Biochemist: A phenylalanine lies among the strands of this site, where all three CDR loops of a nanobody meet it. It belongs to our target, a C-type lysozyme inhibitor domain-containing protein from Rhodoplanes elegans.

The target sequence is: MYITASAIVISLVVAAGAQEGQRLSCTGAMIEPTALAKTPQTIQVTVKSGNVSVDAGGKTTDARVVSNNTIQLKFEAGDLVGEYFHYTGQLFIIYPSGHLAQMTCSKK

The starting nanobody is: QVQLQESGGGLVQPGGSLRLSCAASGTLSDLNPMGWYRQAPGKERELVASIFSDSYIYYAESVEGRFTISRDNVKNTLYLQMNSLKPEDTAMYYCRDYFSGSWGQGTQVTVSS

The two are predicted to dock like this:
Amino acid sequence: MYITASAIVISLVVAAGAQEGQRLSCTGAMIEPTALAKTPQTIQVTVKSGNVSVDAGGKTTDARVVSNNTIQLKFEAGDLVGEYFHYTGQLFIIYPSGHLAQMTCSKK
Amino acid sequence: QVQLQESGGGLVQPGGSLRLSCAASGTLSDLNPMGWYRQAPGKERELVASIFSDSYIYYAESVEGRFTISRDNVKNTLYLQMNSLKPEDTAMYYCRDYFSGSWGQGTQVTVSS
Repeated sequence: MYITASAIVISLVVAAGAQEGQRLSCTGAMIEPTALAKTPQTIQVTVKSGNVSVDAGGKTTDARVVSNNTIQLKFEAGDLVGEYFHYTGQLFIIYPSGHLAQMTCSKK
Repeated sequence: QVQLQESGGGLVQPGGSLRLSCAASGTLSDLNPMGWYRQAPGKERELVASIFSDSYIYYAESVEGRFTISRDNVKNTLYLQMNSLKPEDTAMYYCRDYFSGSWGQGTQVTVSS
């Protein structure tokens, strides 16, 4: 009588970056380019169909995904560029005006 | 933790050039967003240029076309090439790593005839 141990194969899907439908709920500050004054800010980011939707202060901006890997999600729209870092949950957005959004995000 | 040290400032005549360096110690990635700032006497600190990830670059309008931000990820060094310098470029120049929030201690640039 022999006992065969069936190996449980756990397929680990290693995400190559932010997944379709991923939502980020972000809080932090908008930093002015002059005087570096900080204003409290909230931002929602949604990954959708090779784009991201950036909702800030009631304004929605659709941005193109430039890079989406295990280290960061990078996106751009016109002159603005955003970079989200997976391992720290930090989000940085530089705007055409020189304003810098400096945020910490939760995945939803 | 990142520590930043600026260098390359000095006294230069109008129309001259300088290259500022910002040496980083600790963990710094070519993915870290970074920037150069300046503070003129009696004024608030202001953004001069930012570099994001691999090559996205923002310049303040007052320096666009004259200044170039770049970095060497092998040396962990951020640069600001400043050409066609003007008296209004006189300031203490600071680098910042946005990821850690660290500032350097600054390097003085003085443009005077």

How do they fit together?

Structural biologist: Numbering each chain sequentially, without an antibody scheme, that residue is target F92. With V81, F85, I94 and L100 it forms a hydrophobic face, bordered by the charged K74, E76 and E83. The binder's framework lies along target residues P33 to L36. All the structures and binding changes here are computational predictions, not experimental observations.

Biochemist: What does F52L do in the binder's CDR2?

Structural biologist: It is expected to hurt. F52 rests against target V81, E83, F92 and I94, while leucine reaches only V81 and I94. Binder L31 also loses target Q72. The smaller side chain probably covers this face less well, so F52 stays.

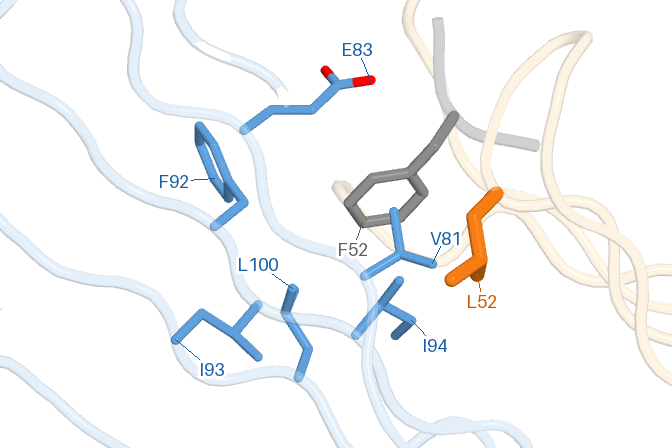
F52L with the old side chain in gray, the new one in orange, and target residues including V81, E83, F92 and I94 in blue. Dashes in these pictures mark polar contacts in a single prediction; the discussion ignores those that don't recur across predictions.

Biochemist: And Y58S, further along CDR2?

Structural biologist: That variant is predicted to be very damaging and is dropped. Y58 lies against target S97 and G98, but with serine the binder cannot be placed reliably. Loss of the ring's broad surface is a plausible cause.

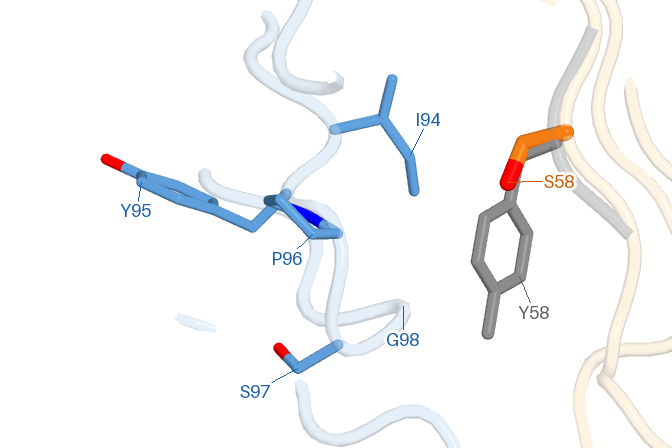
Y58S overlaid on the earlier design's pose, near target S97 and G98.

Biochemist: What about Y58E?

Structural biologist: It is predicted to diminish binding sharply, and Y58 stays. No dependable binding arrangement emerges. Glutamate is longer than serine, but a flexible, charged chain seems a poor substitute for a ring against target S97 and G98.

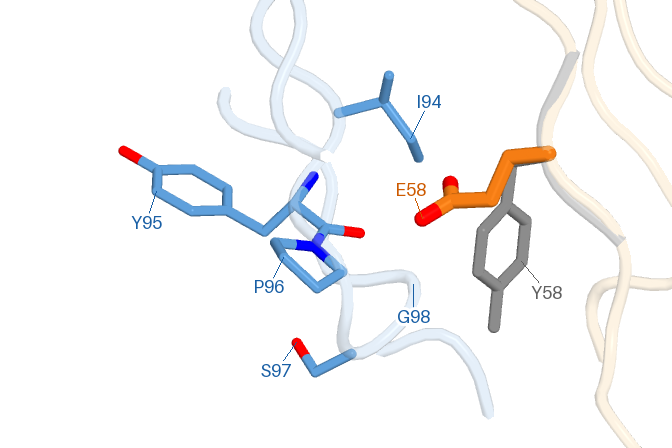
Y58E superimposed on the earlier design's pose, beside target S97 and G98.

Biochemist: How does P33T fare in the binder's CDR1?

Structural biologist: It is expected to hurt badly and is set aside. The proline nestles against target F85 and F92, whereas threonine leaves the docking uncertain. Proline may both fit those rings and hold the loop in shape.

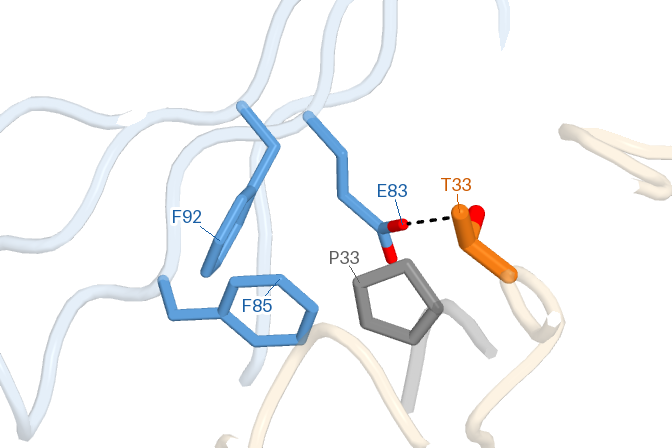
Binder P33T with target E83, F85 and F92.

Biochemist: What happens with R96N in CDR3?

Structural biologist: It is predicted to boost binding, so it enters the parent sequence, the best design so far, on which the next variant is built. R96 hydrogen-bonds to target Q102, while asparagine makes no lasting contact with the target. The contacts do not explain the gain.

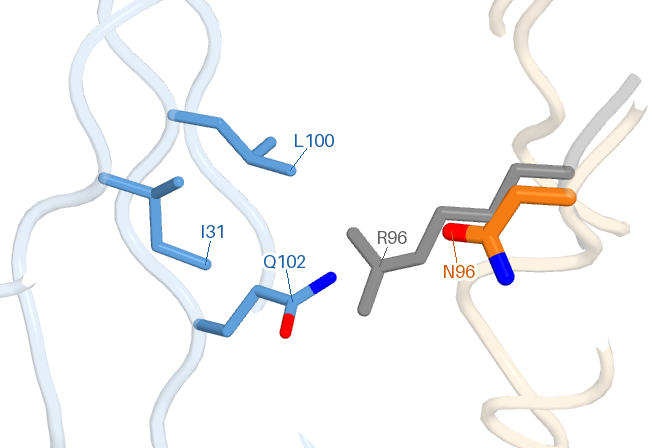
R96N with target I31, L100 and Q102.

Biochemist: On that background, what does Y56D do in CDR2?

Structural biologist: This replacement is predicted to be advantageous and is carried forward. Y56 touches target V81 and E76, hydrogen-bonding to the latter. Aspartate keeps the V81 contact and forms a salt bridge with target K74, though it also brings its negative charge close to E76. The attraction presumably outweighs the repulsion and the lost hydrogen bond.

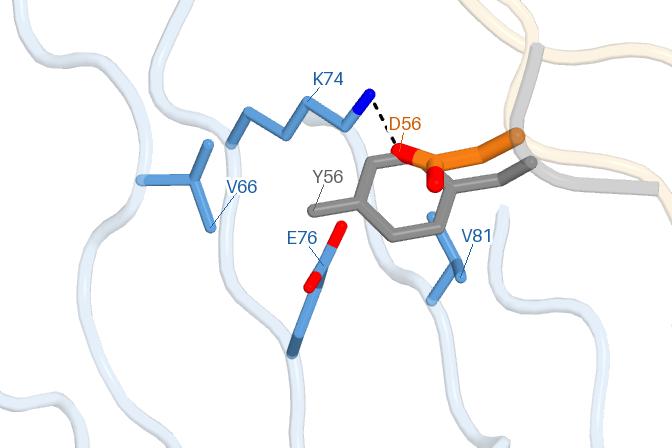
Y56D with target K74, E76 and V81.

Biochemist: And Y58F in the same loop?

Structural biologist: It is predicted to be tolerated, with no clear gain, so the parent sequence keeps tyrosine. Either ring lies against target I94, S97 and G98. Alongside the serine and glutamate variants, this suggests that the ring matters and its hydroxyl is dispensable.

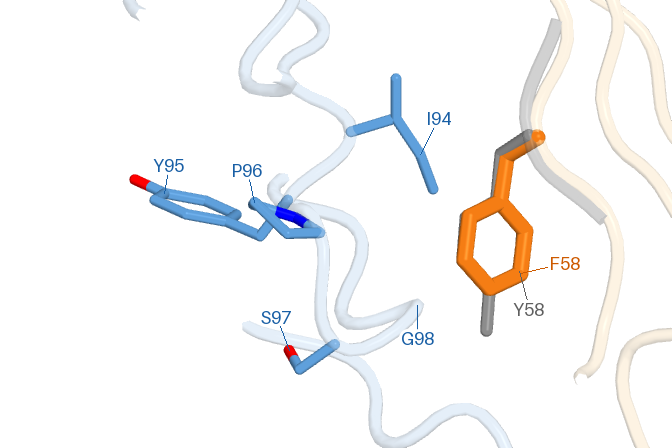
Y58F with target I94, S97 and G98.

Biochemist: What comes of F99I in CDR3?

Structural biologist: It is expected to help, and joins R96N and Y56D in the parent sequence. Like phenylalanine, isoleucine meets target F85 and F92, and its backbone hydrogen-bonds to target Q90. The packing against Q90 goes, as do contacts from binder E46 to target T34 and binder W103 to target L36. A compact, branched side chain may sit more comfortably against the target's rings, but the contacts alone do not account for the improvement.

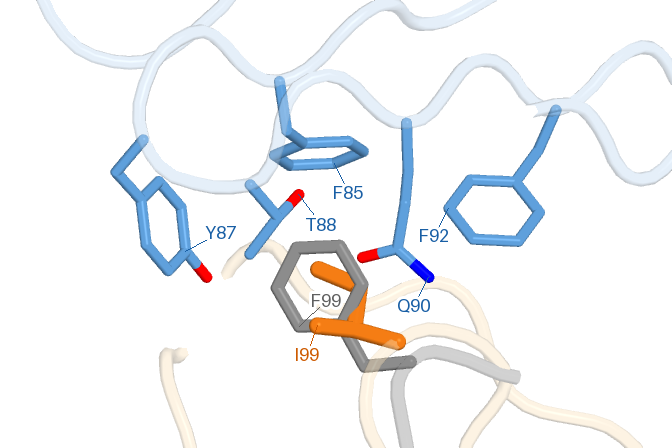
F99I with target F85, Q90 and F92.

Biochemist: How about S50G in CDR2?

Structural biologist: It is predicted to be severely damaging, so serine stays. S50 only grazes target I94, yet the glycine variant has no trustworthy placement. So light a contact hardly explains that; glycine might loosen the backbone that positions CDR2.

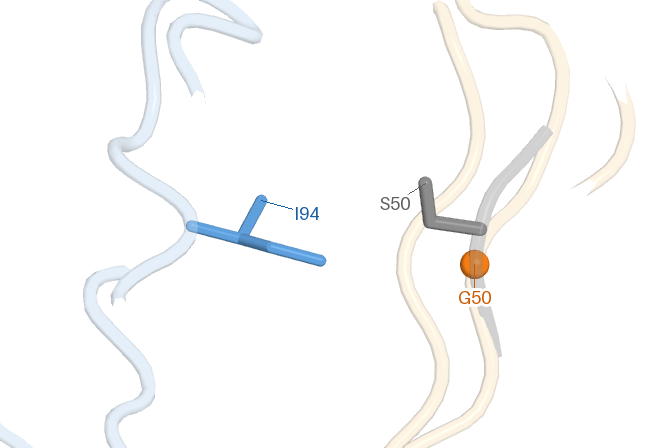
S50G with target I94.

Biochemist: What does the binder's P33A do?

Structural biologist: It is predicted to diminish binding greatly and is not kept. Proline's fit against target F85 and F92 gives way to an uncertain complex. Since alanine is nonpolar, threonine's hydroxyl is unlikely to be the whole problem at this position.

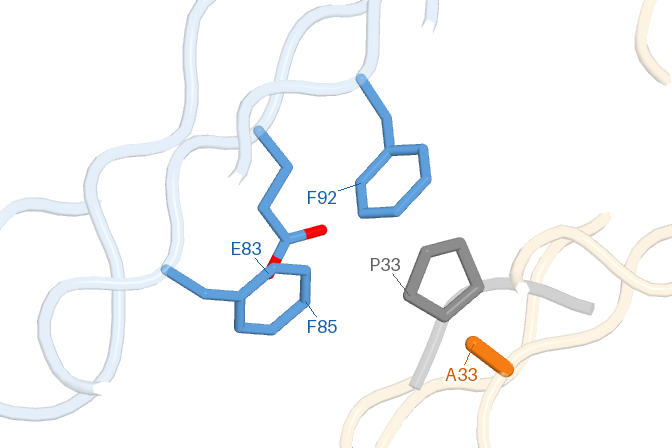
Binder P33A beside target E83, F85 and F92.

Biochemist: And Y98T in CDR3?

Structural biologist: That is expected to hurt a great deal, and Y98 remains. The tyrosine covers target F92 and L100, while the threonine variant finds no convincing orientation. Threonine is probably too short to span that hydrophobic patch.

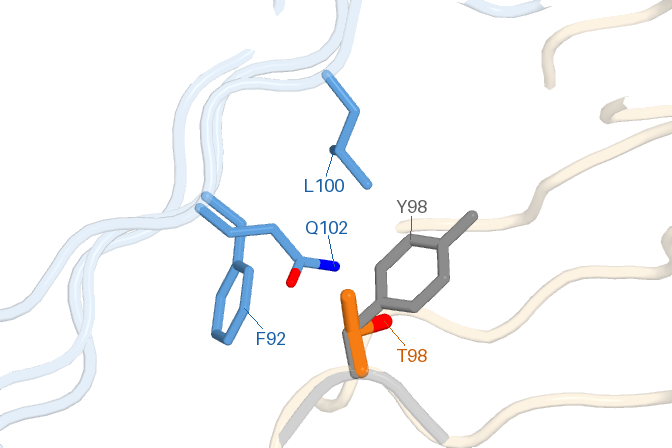
Y98T laid over the earlier design's pose, with target F92, L100 and Q102.

Biochemist: What is the effect of L31I in CDR1?

Structural biologist: Predicted binding is about the same, so leucine stays. Both side chains contact target I71 and Q72. Isoleucine also reaches target F85, without an evident benefit.

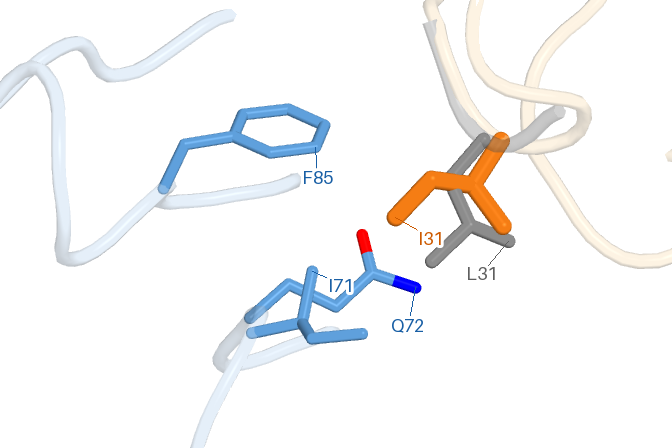
L31I with target I71, Q72 and F85.

Biochemist: How does S53D fare in CDR2?

Structural biologist: It is predicted to be highly damaging and is discarded. In the parent sequence, the serine hydrogen-bonds to target Q72, K74 and E83, and its backbone also bonds to K74 and E83. With aspartate, the binding mode is unresolved. It could in principle pair with K74, but it probably crowds this network and repels E83.

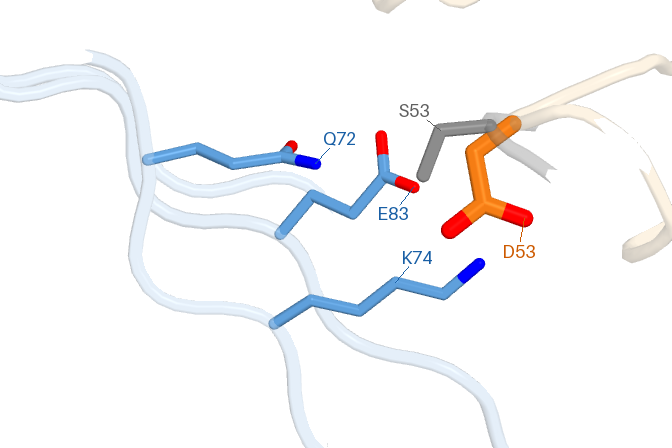
S53D overlaid on the earlier design's pose, with target Q72, K74 and E83.

Biochemist: What does Y58S do in the current parent sequence?

Structural biologist: Again it is expected to hurt badly, and tyrosine is retained. The ring here contacts target I94, S97 and G98, and without it the binder has no reliable position. The gains elsewhere apparently cannot make up for its loss.

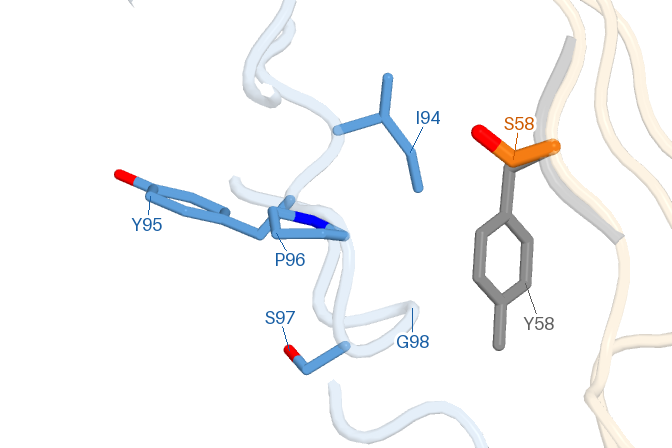
Y58S superimposed on the earlier design's pose, near target I94, S97 and G98.

Biochemist: And S53K in CDR2?

Structural biologist: Lysine is predicted to diminish binding steeply, so S53 stays. No credible arrangement replaces the serine's hydrogen bonds to target Q72, K74 and E83. Lysine may repel K74, but the poor showing of both charges suggests that the spot needs a small, neutral hydrogen-bonding group.

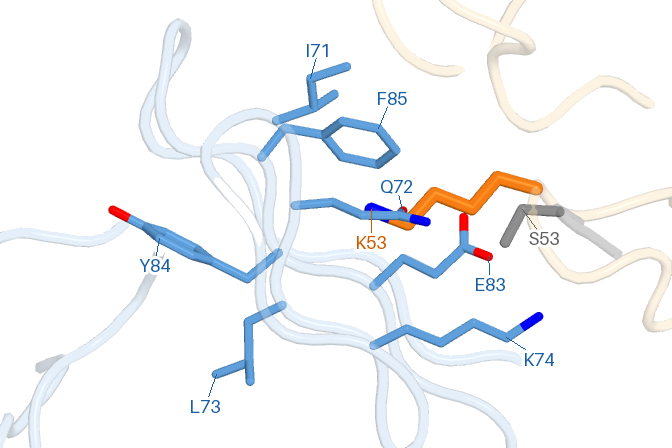
S53K laid over the earlier design's pose, among target residues including Q72, K74 and E83.

Biochemist: What about L31V in CDR1?

Structural biologist: It is predicted to be tolerated, about level with the parent sequence, which stays unchanged. Leucine sits against target I71 and Q72, while valine merely brushes target I71, E83 and F85. The exact fit here seems to matter little among these aliphatic residues.

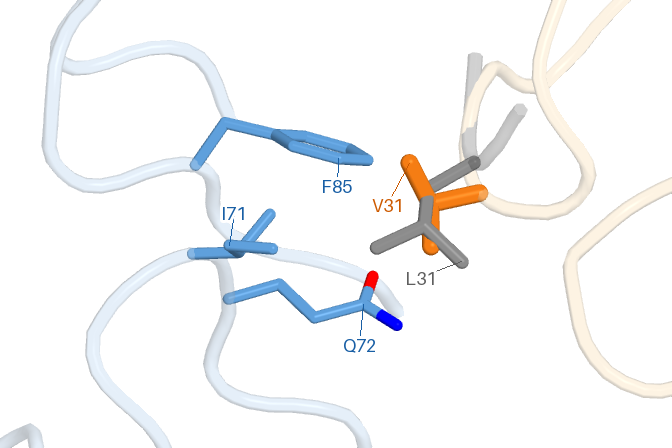
L31V beside target I71, Q72 and F85.

Biochemist: And the binder's P33I?

Structural biologist: It is predicted to be very damaging, and proline stays. The contact with target F85 and F92 again gives way to a complex that cannot be modelled with confidence. A larger hydrophobic group is no remedy, which points to proline's particular shape or its restraint on the backbone.

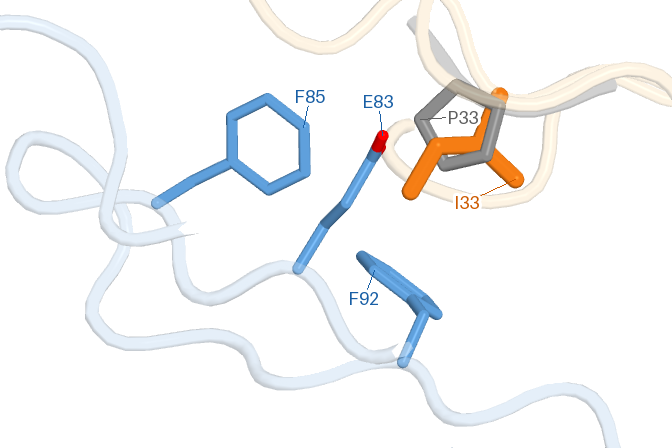
Binder P33I overlaid on the earlier design's pose, with target E83, F85 and F92.

Biochemist: Which design comes out best overall?

Structural biologist: The one carrying R96N, Y56D and F99I. Together they are predicted to boost binding greatly over the start, and the interface is modelled with confidence.

Its sequence is: QVQLQESGGGLVQPGGSLRLSCAASGTLSDLNPMGWYRQAPGKERELVASIFSDSDIYYAESVEGRFTISRDNVKNTLYLQMNSLKPEDTAMYYCNDYISGSWGQGTQVTVSS

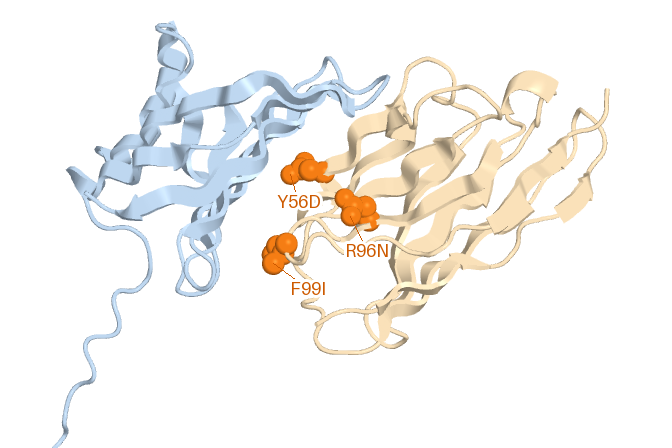
The whole final complex, with the target in pale blue, the binder in pale orange, and the side chains changed by R96N, Y56D and F99I as orange spheres.

Biochemist: So what does this target want from a binder?

Structural biologist: The predictions favor well-fitted cover for its hydrophobic face. That means binder P33 and I99 against target F85 and F92, binder F52 across target V81, F92 and I94, and binder Y98 over target F92 and L100. Binder position 58 needs an aromatic ring, tyrosine or phenylalanine, against target I94, S97 and G98.

At the charged edge, they favor a small serine at binder position 53 for hydrogen bonding, and aspartate at 56, which shares target K74 with binder D54 as a salt-bridge partner. Binder position 31 accepts leucine, isoleucine or valine, and asparagine is preferred to arginine at 96. The binder's R45 and L47 make backbone hydrogen bonds to target A35 and P33, respectively, though no variant tests their importance.

The predictions argue against replacing the binder's P33, giving up its rings at 52, 58 or 98, putting glycine at 50, or placing either charge at 53.